# Designing a minibinder against a nuclear transport factor 2 family protein

The target is a nuclear transport factor 2 family protein from Alphaproteobacteria.

Target sequence: MSNAIDIVSEFVSAMNADTKGITEAYRRWFTPSTIWDNVGFAKTEGLDQALALIDQLGAGMGMASMKFELLAIAAVGDKVLTERIDYMYDASGNTIASIPLMGIFELDADGKIKRWSDYFDTAGFQAGMAGAAS

Starting binder: ETDREKRRRERRGLTPEQRRARRRVAAFAQIFLSGFGLSDAEREAVQAEFARRFEAFRREHPDADDPDVPDDDPFSDFLFDNNPAAVEWYRRHH

A model of the two together, with the target as the first chain:
Amino acid sequence: MSNAIDIVSEFVSAMNADTKGITEAYRRWFTPSTIWDNVGFAKTEGLDQALALIDQLGAGMGMASMKFELLAIAAVGDKVLTERIDYMYDASGNTIASIPLMGIFELDADGKIKRWSDYFDTAGFQAGMAGAAS
Amino acid sequence: ETDREKRRRERRGLTPEQRRARRRVAAFAQIFLSGFGLSDAEREAVQAEFARRFEAFRREHPDADDPDVPDDDPFSDFLFDNNPAAVEWYRRHH
Repeated sequence: MSNAIDIVSEFVSAMNADTKGITEAYRRWFTPSTIWDNVGFAKTEGLDQALALIDQLGAGMGMASMKFELLAIAAVGDKVLTERIDYMYDASGNTIASIPLMGIFELDADGKIKRWSDYFDTAGFQAGMAGAAS
Repeated sequence: ETDREKRRRERRGLTPEQRRARRRVAAFAQIFLSGFGLSDAEREAVQAEFARRFEAFRREHPDADDPDVPDDDPFSDFLFDNNPAAVEWYRRHH
């Protein structure tokens, strides 16, 4: 379904934003039942929990903006698979994190995100964050 | 001396940048590590519970996300006090 790739590409592009723009993207594409799963780590259900997680990233980790670098995208049935590098930046533009990952999106009939699962190197992510705090 | 008091004393010797880095570590542990190794349902429950506690904290401390991170930062205290995983991970790496 070529429309699904276009929808997910547009969402991924909208995530190249500050936290206000990210919030707007979540409001546009999430529903009260959307599952956002950072596999092995944080998992949220619905828009409100997802926005709370974004607020936690902003308030706690100092994330002011993100960039999703889309490397590859393909659709299989109702799923859209993405290869990305996701960057988190602080208010000064310093890189907080750079996360290579594979993500899977499932859309509903209205083009909203039903489920979004990101799979990434959890050991590398933990080690990077530990080193930064030293 | 309580763990909270010890952490505050340590922060008095740090620059604001160093205090921000420590708060970031605590937040990282709460957001990403508190559910590590748990089932999918348990990870969702942990995140939902933290979200409720965080909302209550923000009501009591509306300015606590101050980027200057003072040495008595209530947000840093909140993150470590409410997250055994953050405390354990911090101990292993510091």

All structures and binding outcomes here are computational predictions, not measurements.

## Step 1: Arg24Gln and Glu44Ile

Only variants that improve predicted binding are kept. Does Arg24Gln with Glu44Ile qualify?

It qualifies; predicted binding goes up, and both changes carry forward. In the binder's second helix, Gln24 keeps arginine's hydrogen bond to the backbone of target Met61 but loses touch with Ile96 and Met129. In the third helix, Glu44 lies near the target's equally negative Glu45, whereas Ile44 rests against both Lys43 and Glu45. Relief of that repulsion may help, though neither change is tested alone.

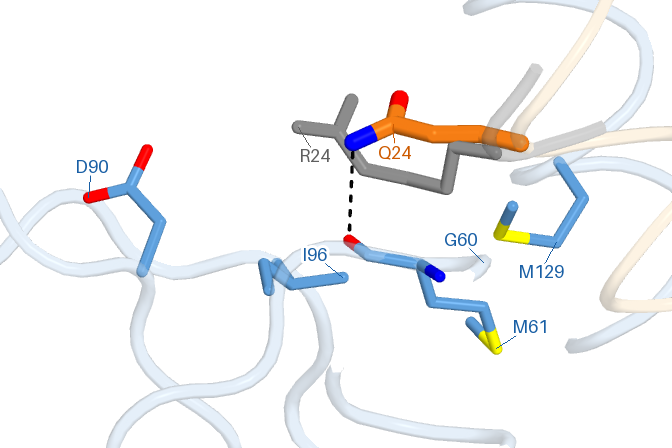
Arg24Gln near target Met61, Ile96 and Met129, with the old side chain gray, the new one orange and target residues blue. Only one of the repeated predictions is pictured each time, with dashes for its possible hydrogen bonds; some don't hold up in repeat predictions, and the text doesn't count them.

## Step 2: Ala26Leu

Is the Ala26Leu variant a stronger binder than the best design so far?

Yes, it is predicted to be stronger, and Leu26 stays. Neither residue at this second-helix position makes lasting contact with the target, although binder Phe32 gains a contact with target Met61. Leucine may steady the binder's own fold, but the contacts offer little explanation.

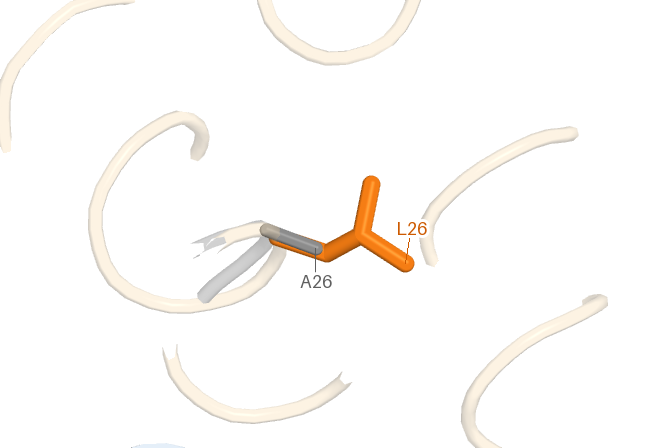
Ala26Leu, with no target residue near enough to draw.

## Step 3: Ile31Tyr

How does Ile31Tyr change affinity for the target?

It is predicted to lower it sharply, so Ile31 remains. From the second helix, isoleucine nestles against target Leu53, Gln56, Leu57 and Met61, a mostly hydrophobic patch. With tyrosine, no reliable bound arrangement emerges. Its large ring and polar hydroxyl probably fit this space poorly.

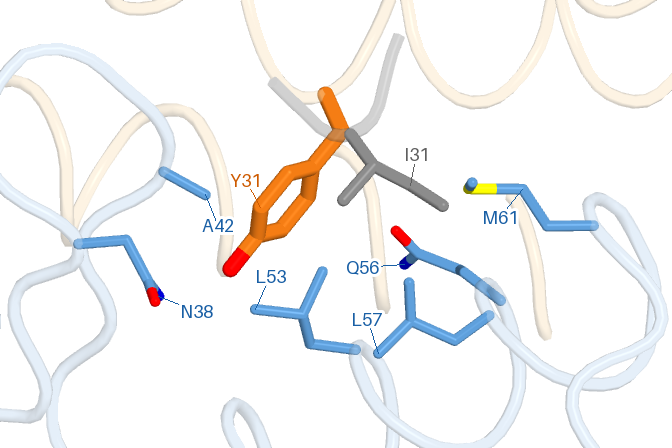
Ile31Tyr overlaid on the earlier design's pose, near target Leu53, Gln56, Leu57 and Met61.

## Step 4: Phe75Met

Imagine a binder that differs from the best design so far only by Phe75Met. How would its affinity compare?

Its predicted affinity is much higher, and Met75 carries forward. Both side chains reach from the fourth helix to target Ala59 and Gly60, so the difference appears elsewhere. Binder Gln24 now meets target Ile96, Ala27 meets Met61 and Phe28 meets Phe41, while binder Ile31 and Phe32 leave Met61. Flexible methionine may let the second helix settle better than a rigid ring does.

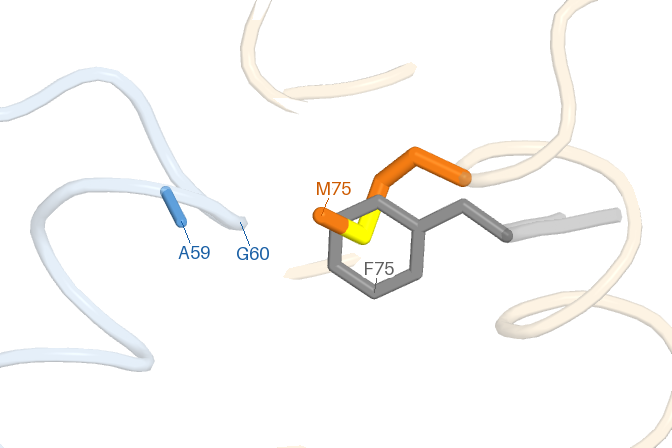
Phe75Met beside target Ala59 and Gly60.

## Step 5: Phe50Thr

What is the expected binding outcome of Phe50Thr?

Binding is expected to fall steeply, and the change is dropped. Phe50, in the third helix, lies against target Gln56, which the short threonine only grazes. Binder Phe28 also loses target Phe41. A broad ring can cover a glutamine side chain, and removing it probably leaves a gap.

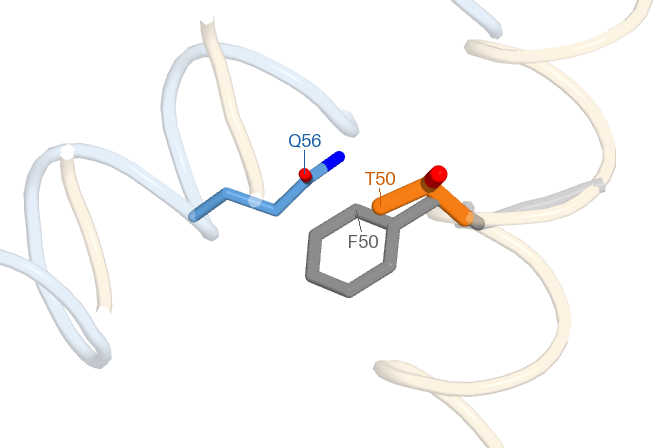
Phe50Thr beside target Gln56.

## Step 6: Ala48Gln and Phe54Pro

Compare the variant carrying Ala48Gln and Phe54Pro with the best design so far: which binds more tightly?

The best design so far does, by a wide predicted margin, so neither change is kept. Both positions lie in the third helix, where Ala48 merely brushes target Gln49 and Phe54 covers Asp55, Gln56, Ala59 and Gly60. The variant cannot be placed on the target with confidence. Proline removes the ring and tends to break helices, making it the likelier cause, though the pair leaves this unsettled.

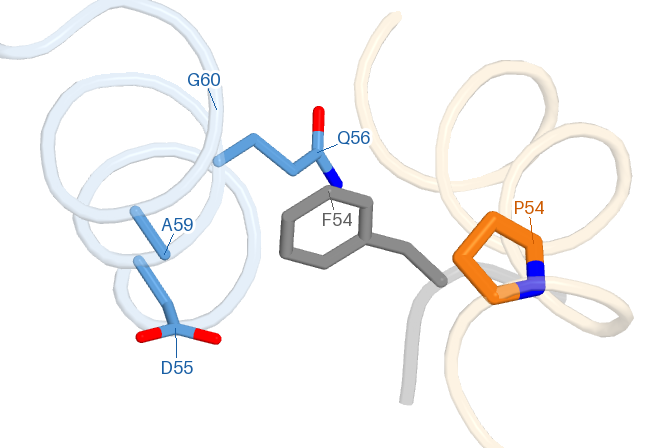
Phe54Pro overlaid on the earlier design's pose, near target Asp55, Gln56, Ala59 and Gly60.

## Step 7: Phe32Gly and Phe36His

To be kept, a variant must raise predicted binding. Does Phe32Gly with Phe36His qualify?

It doesn't; predicted binding drops sharply. Phe32, in the second helix, presses against target Phe41, Ala42 and Leu57, while glycine hardly reaches Phe41. In the following loop, Phe36 touches target Gly40 and Phe41, but histidine finds no stable partner. Binder Arg43 also loses its salt bridge to target Asp37. Stripping hydrophobic cover from Phe41 plausibly hurts, though each change's share is unknown.

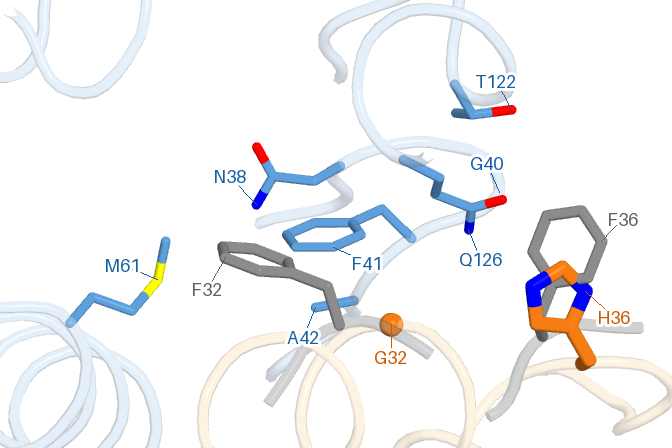
Phe32Gly and Phe36His near target Gly40, Phe41 and Ala42.

## Step 8: Ile31Met

Does the Ile31Met variant bind more strongly than the best design so far?

No, it is predicted to be far weaker and is set aside. Isoleucine's contacts with target Gln56 and Leu57 give way to a hydrogen bond between the backbones of Met31 and target Ala42. Binder Phe32 loses target Leu57, and binder Leu33 loses Phe41. Methionine is hydrophobic too, but its longer, unbranched shape seems to shift this stretch of helix.

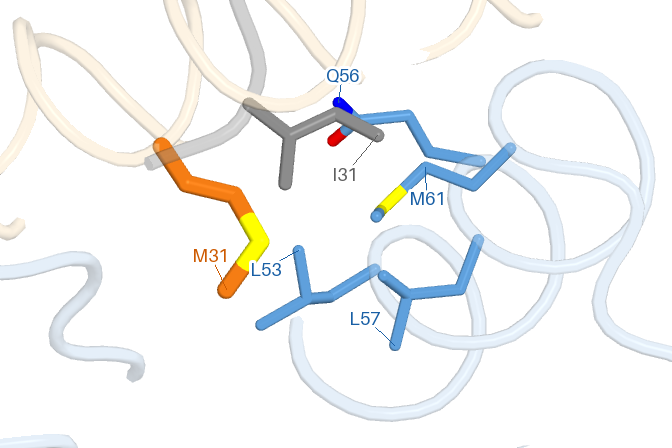
Ile31Met near target Leu53, Gln56, Leu57 and Met61.

## Step 9: Asp40Trp

What does Asp40Trp do to affinity for the target?

Modelled affinity falls a long way, so Asp40 stays. This third-helix aspartate sits near the target's negative Asp37 but also forms a salt bridge with Lys43. Tryptophan removes both interactions and leans on target Ile35 and Lys43, while binder Phe28, Phe36 and Phe54 each lose some contact. The salt bridge may outweigh the repulsion, or the bulky ring may displace the binder.

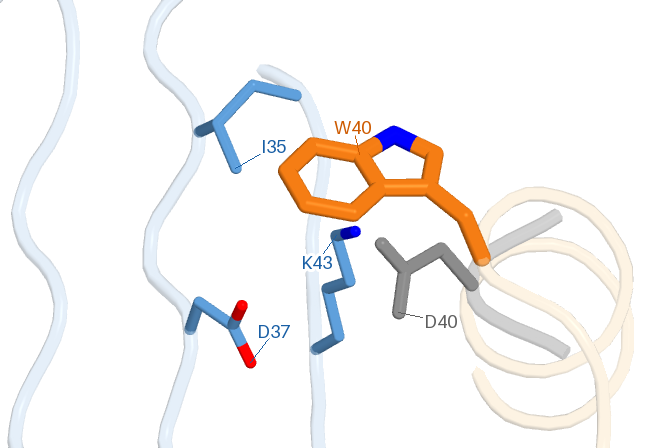
Asp40Trp near target Ile35, Asp37 and Lys43.

## Step 10: Arg58Trp

Suppose Arg58Trp is the only difference from the best design so far. How would affinity compare?

It is computed to be much lower, and Arg58 is retained. From the third helix, arginine forms a salt bridge with target Asp55 and touches Ala59. The tryptophan variant yields no dependable model of the complex. A neutral, rigid ring cannot replace the charge pairing, which probably helps anchor this helix.

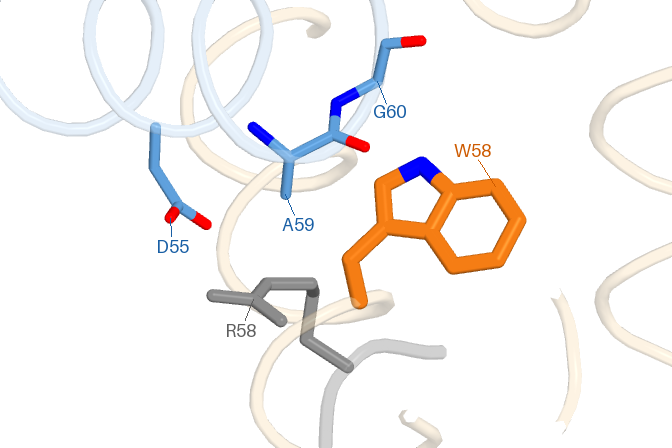
Arg58Trp overlaid on the earlier design's pose, near target Asp55, Ala59 and Gly60.

## Step 11: Phe36His and Asp65Val

What binding outcome is expected from Phe36His with Asp65Val?

Greatly diminished binding is expected, and both changes are discarded. These are loop positions, with Phe36 against target Gly40 and Phe41, and Asp65 against Ala59. The variant's placement is too uncertain to read new contacts. His36 also appears in step 7, which casts suspicion on this more polar ring, but it is never tested alone.

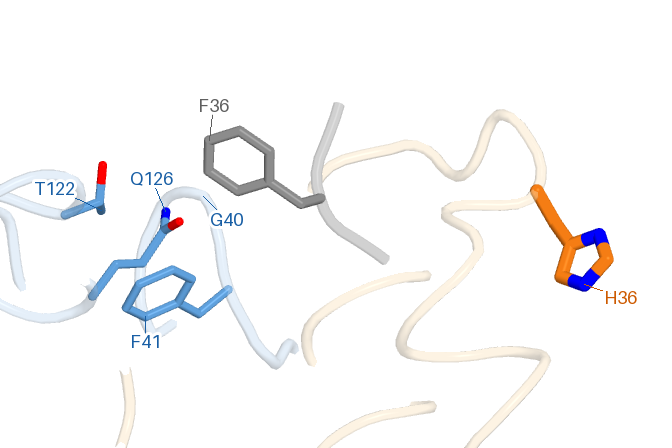
Phe36His overlaid on the earlier design's pose, near target Gly40 and Phe41.

## Step 12: Phe28Lys

Which binds the target more tightly, the Phe28Lys variant or the best design so far?

The prediction strongly favors the best design so far, which keeps Phe28. This second-helix ring sits among target Phe41, Phe125, Gln126 and Met129. With lysine, no convincing binding position is found. The change probably gives up aromatic packing and puts a charge in hydrophobic surroundings that cannot compensate for it.

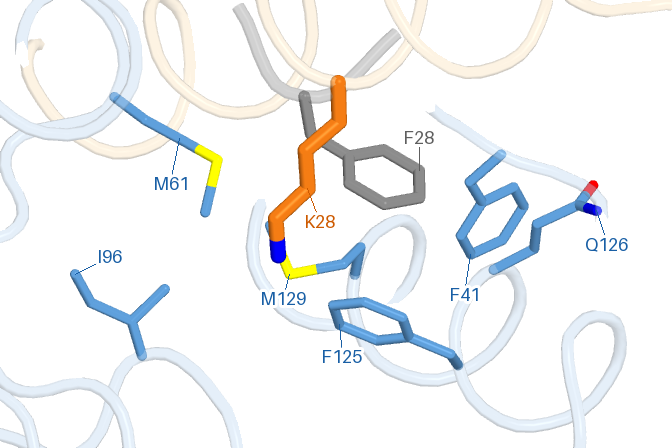
Phe28Lys overlaid on the earlier design's pose, near target Phe41, Phe125, Gln126 and Met129.

## Step 13: Asp65Glu and Met75Phe

If only gains in predicted binding count, does Asp65Glu with Met75Phe qualify?

It doesn't; predicted binding goes down markedly. Glu65 still touches target Ala59, and Phe75 still touches Ala59 and Gly60. However, the contacts that binder Gln24, Ala27 and Phe28 gain in step 4 disappear. That reversal fits a preference for methionine at position 75, although Glu65 may contribute.

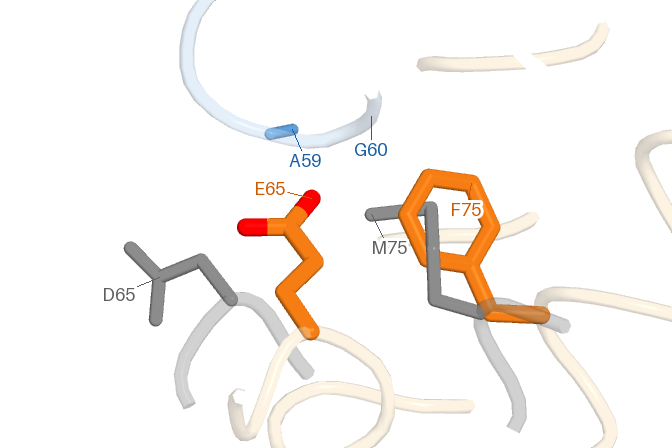
Met75Phe and Asp65Glu beside target Ala59 and Gly60.

## Step 14: Phe32Trp

Is the Phe32Trp variant a stronger binder than the best design so far?

No, it is modelled as much weaker, so Phe32 remains. Phenylalanine fits against target Phe41, Ala42 and Leu57, whereas tryptophan leaves the bound arrangement unresolved. Together with the glycine variant in step 7, this suggests a site that needs filling but has little room for a double ring.

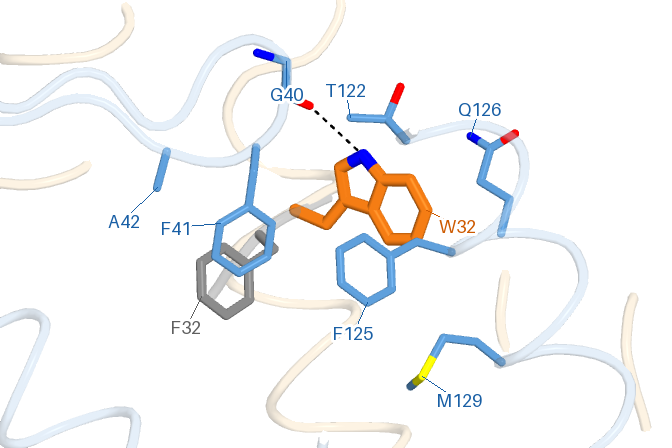
Phe32Trp overlaid on the earlier design's pose, near target Phe41, Ala42 and Phe125.

## Step 15: Arg43Val

How does Arg43Val affect affinity for the target?

It is predicted to lower it greatly and is not kept. Binder Arg43, in the third helix, forms a salt bridge with target Asp37 and hydrogen bonds to the backbone of Asn38 and Phe41. Valine only skims target Ala42 and Lys43. Arginine's long reach and polar tip apparently outweigh its closeness to the positive Lys43.

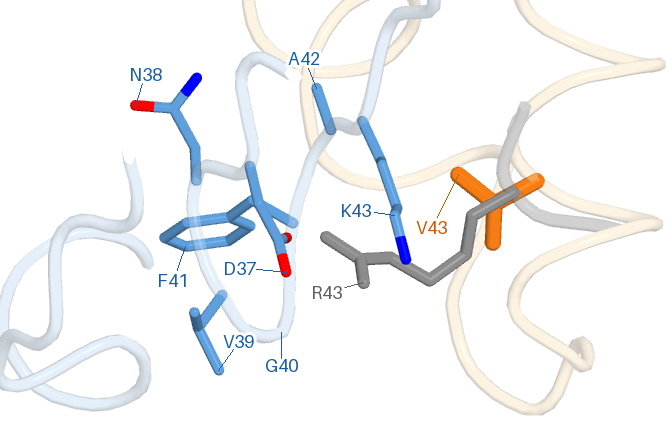
Arg43Val near target Asp37, Asn38, Phe41 and Lys43.

## Step 16: Ala27Thr

Picture the best design so far with only Ala27Thr added. How would its affinity compare?

Predicted affinity is far lower, so Ala27 stays. Both residues lie in the second helix against target Gly60 and Met61, and threonine adds a hydrogen bond to the Gly60 backbone. Yet binder Gln24 loses target Ile96, Phe28 loses Phe41 and Phe36 loses Gly40. A branched side chain may crowd this close approach, costing more than the new bond supplies.

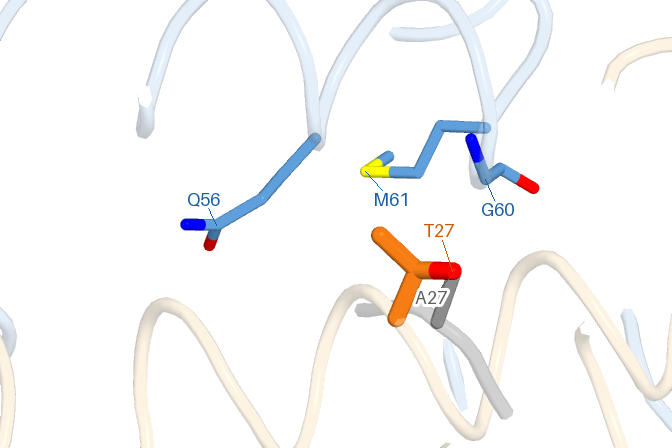
Ala27Thr near target Gln56, Gly60 and Met61.

## Step 17: Trp89Tyr

What is the expected binding outcome of Trp89Tyr?

Binding is expected to diminish, and Trp89 is retained. From the fifth helix, tryptophan hydrogen bonds to target Gln126 and lies against Gln126 and Ala130. Tyrosine bonds to the Gln126 backbone but loses the packing, and contacts shift around the second helix. The broader ring probably covers this surface better.

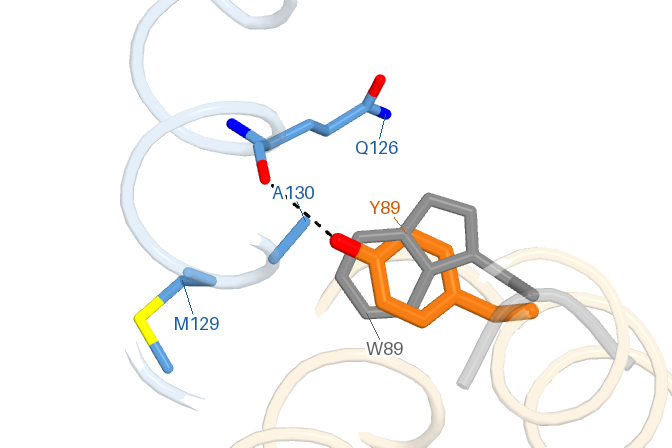
Trp89Tyr near target Gln126, Met129 and Ala130.

## Step 18: Ile31Leu

Compare the Ile31Leu variant with the best design so far: which binds more tightly?

The best design so far is predicted to bind much more tightly, and Ile31 stays. Leucine trades target Gln56 and Leu57 for Leu53 and, like Met31, forms a backbone hydrogen bond with Ala42. Again, binder Phe32 loses target Leu57 and Leu33 loses Phe41. Since tyrosine, methionine and even this isomer all fare poorly, isoleucine's branching close to the backbone probably matters.

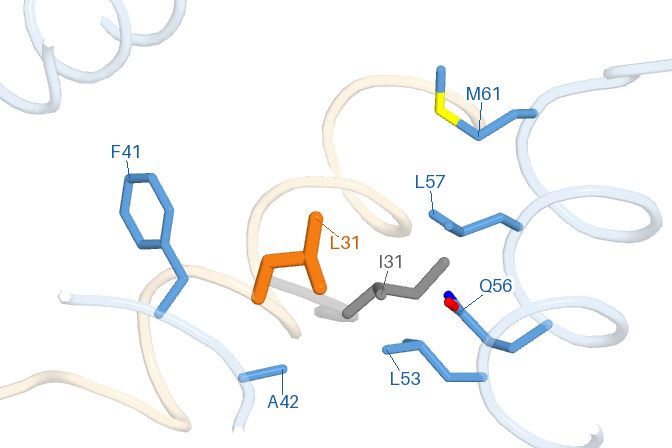
Ile31Leu near target Ala42, Leu53, Gln56 and Leu57.

## Step 19: Gln24Arg and Ile44Asp

A variant earns its place only by improving predicted binding. Does Gln24Arg with Ile44Asp qualify?

It doesn't; predicted binding falls heavily. Arg24 regains target Met129 but lacks glutamine's hydrogen bond to the Met61 backbone. Asp44 scarcely touches target Lys43 and loses Glu45, and binder Asp40 also stops packing against Lys43. As in step 1, glutamine with isoleucine is preferred over arginine with an acid, but the separate effects remain unknown.

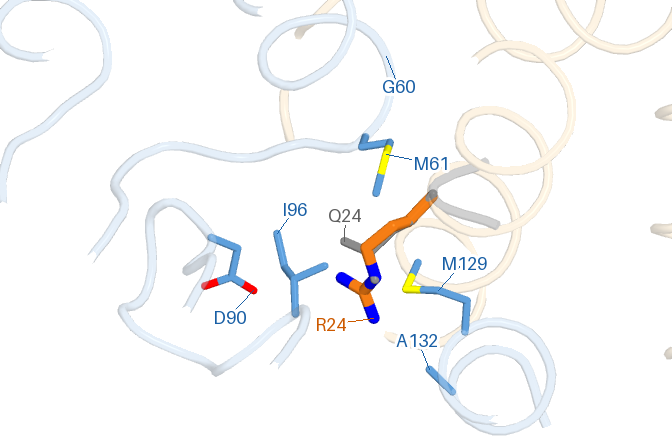
Gln24Arg near target Met61, Ile96 and Met129.

## The resulting design

The best design overall comes from step 4 and carries Arg24Gln, Ala26Leu, Glu44Ile and Phe75Met. It is predicted to bind far better than the starting binder, and its interface is modelled with confidence.

Final binder: ETDREKRRRERRGLTPEQRRARRQVLAFAQIFLSGFGLSDAERIAVQAEFARRFEAFRREHPDADDPDVPDDDPMSDFLFDNNPAAVEWYRRHH

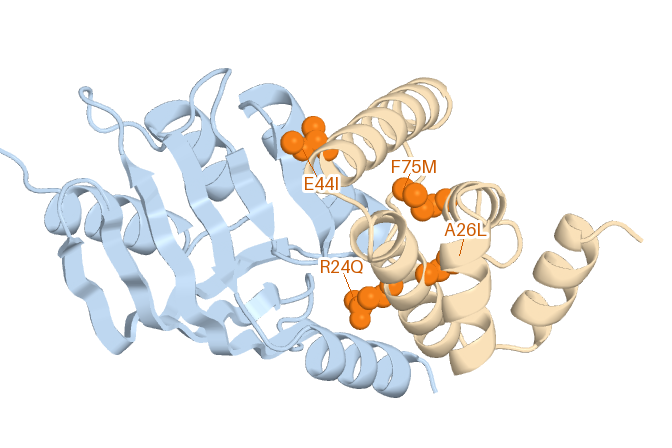
The final complex, with the target pale blue, the binder pale orange and side chains that differ from the start as orange spheres.

## What this target wants from a binder

The predictions favor a closely fitted hydrophobic core on the binder's second helix. That means phenylalanine at 28 and 32 around target Phe41, isoleucine at 31 against Gln56 and Leu57, and small alanine at 27 against Gly60 and Met61. Around this core they favor broad rings at Phe50 and Trp89, over target Gln56 and Gln126 respectively, and flexible Met75 beside Ala59 and Gly60. Leu26 helps without steadily touching the target.

They also favor complementary charges on the third helix: binder Asp40 with target Lys43, binder Arg43 with Asp37, and binder Arg58 with Asp55. Gln24, Phe36, Ile44 and Phe54 look worth keeping, though their support comes only from paired changes.

The predictions argue against charging the core, enlarging its side chains, trading salt bridges for hydrophobic groups and, less certainly, putting proline in the third helix or an acid near target Glu45. A new hydrogen bond is no assurance of better predicted binding when the surrounding packing is disturbed.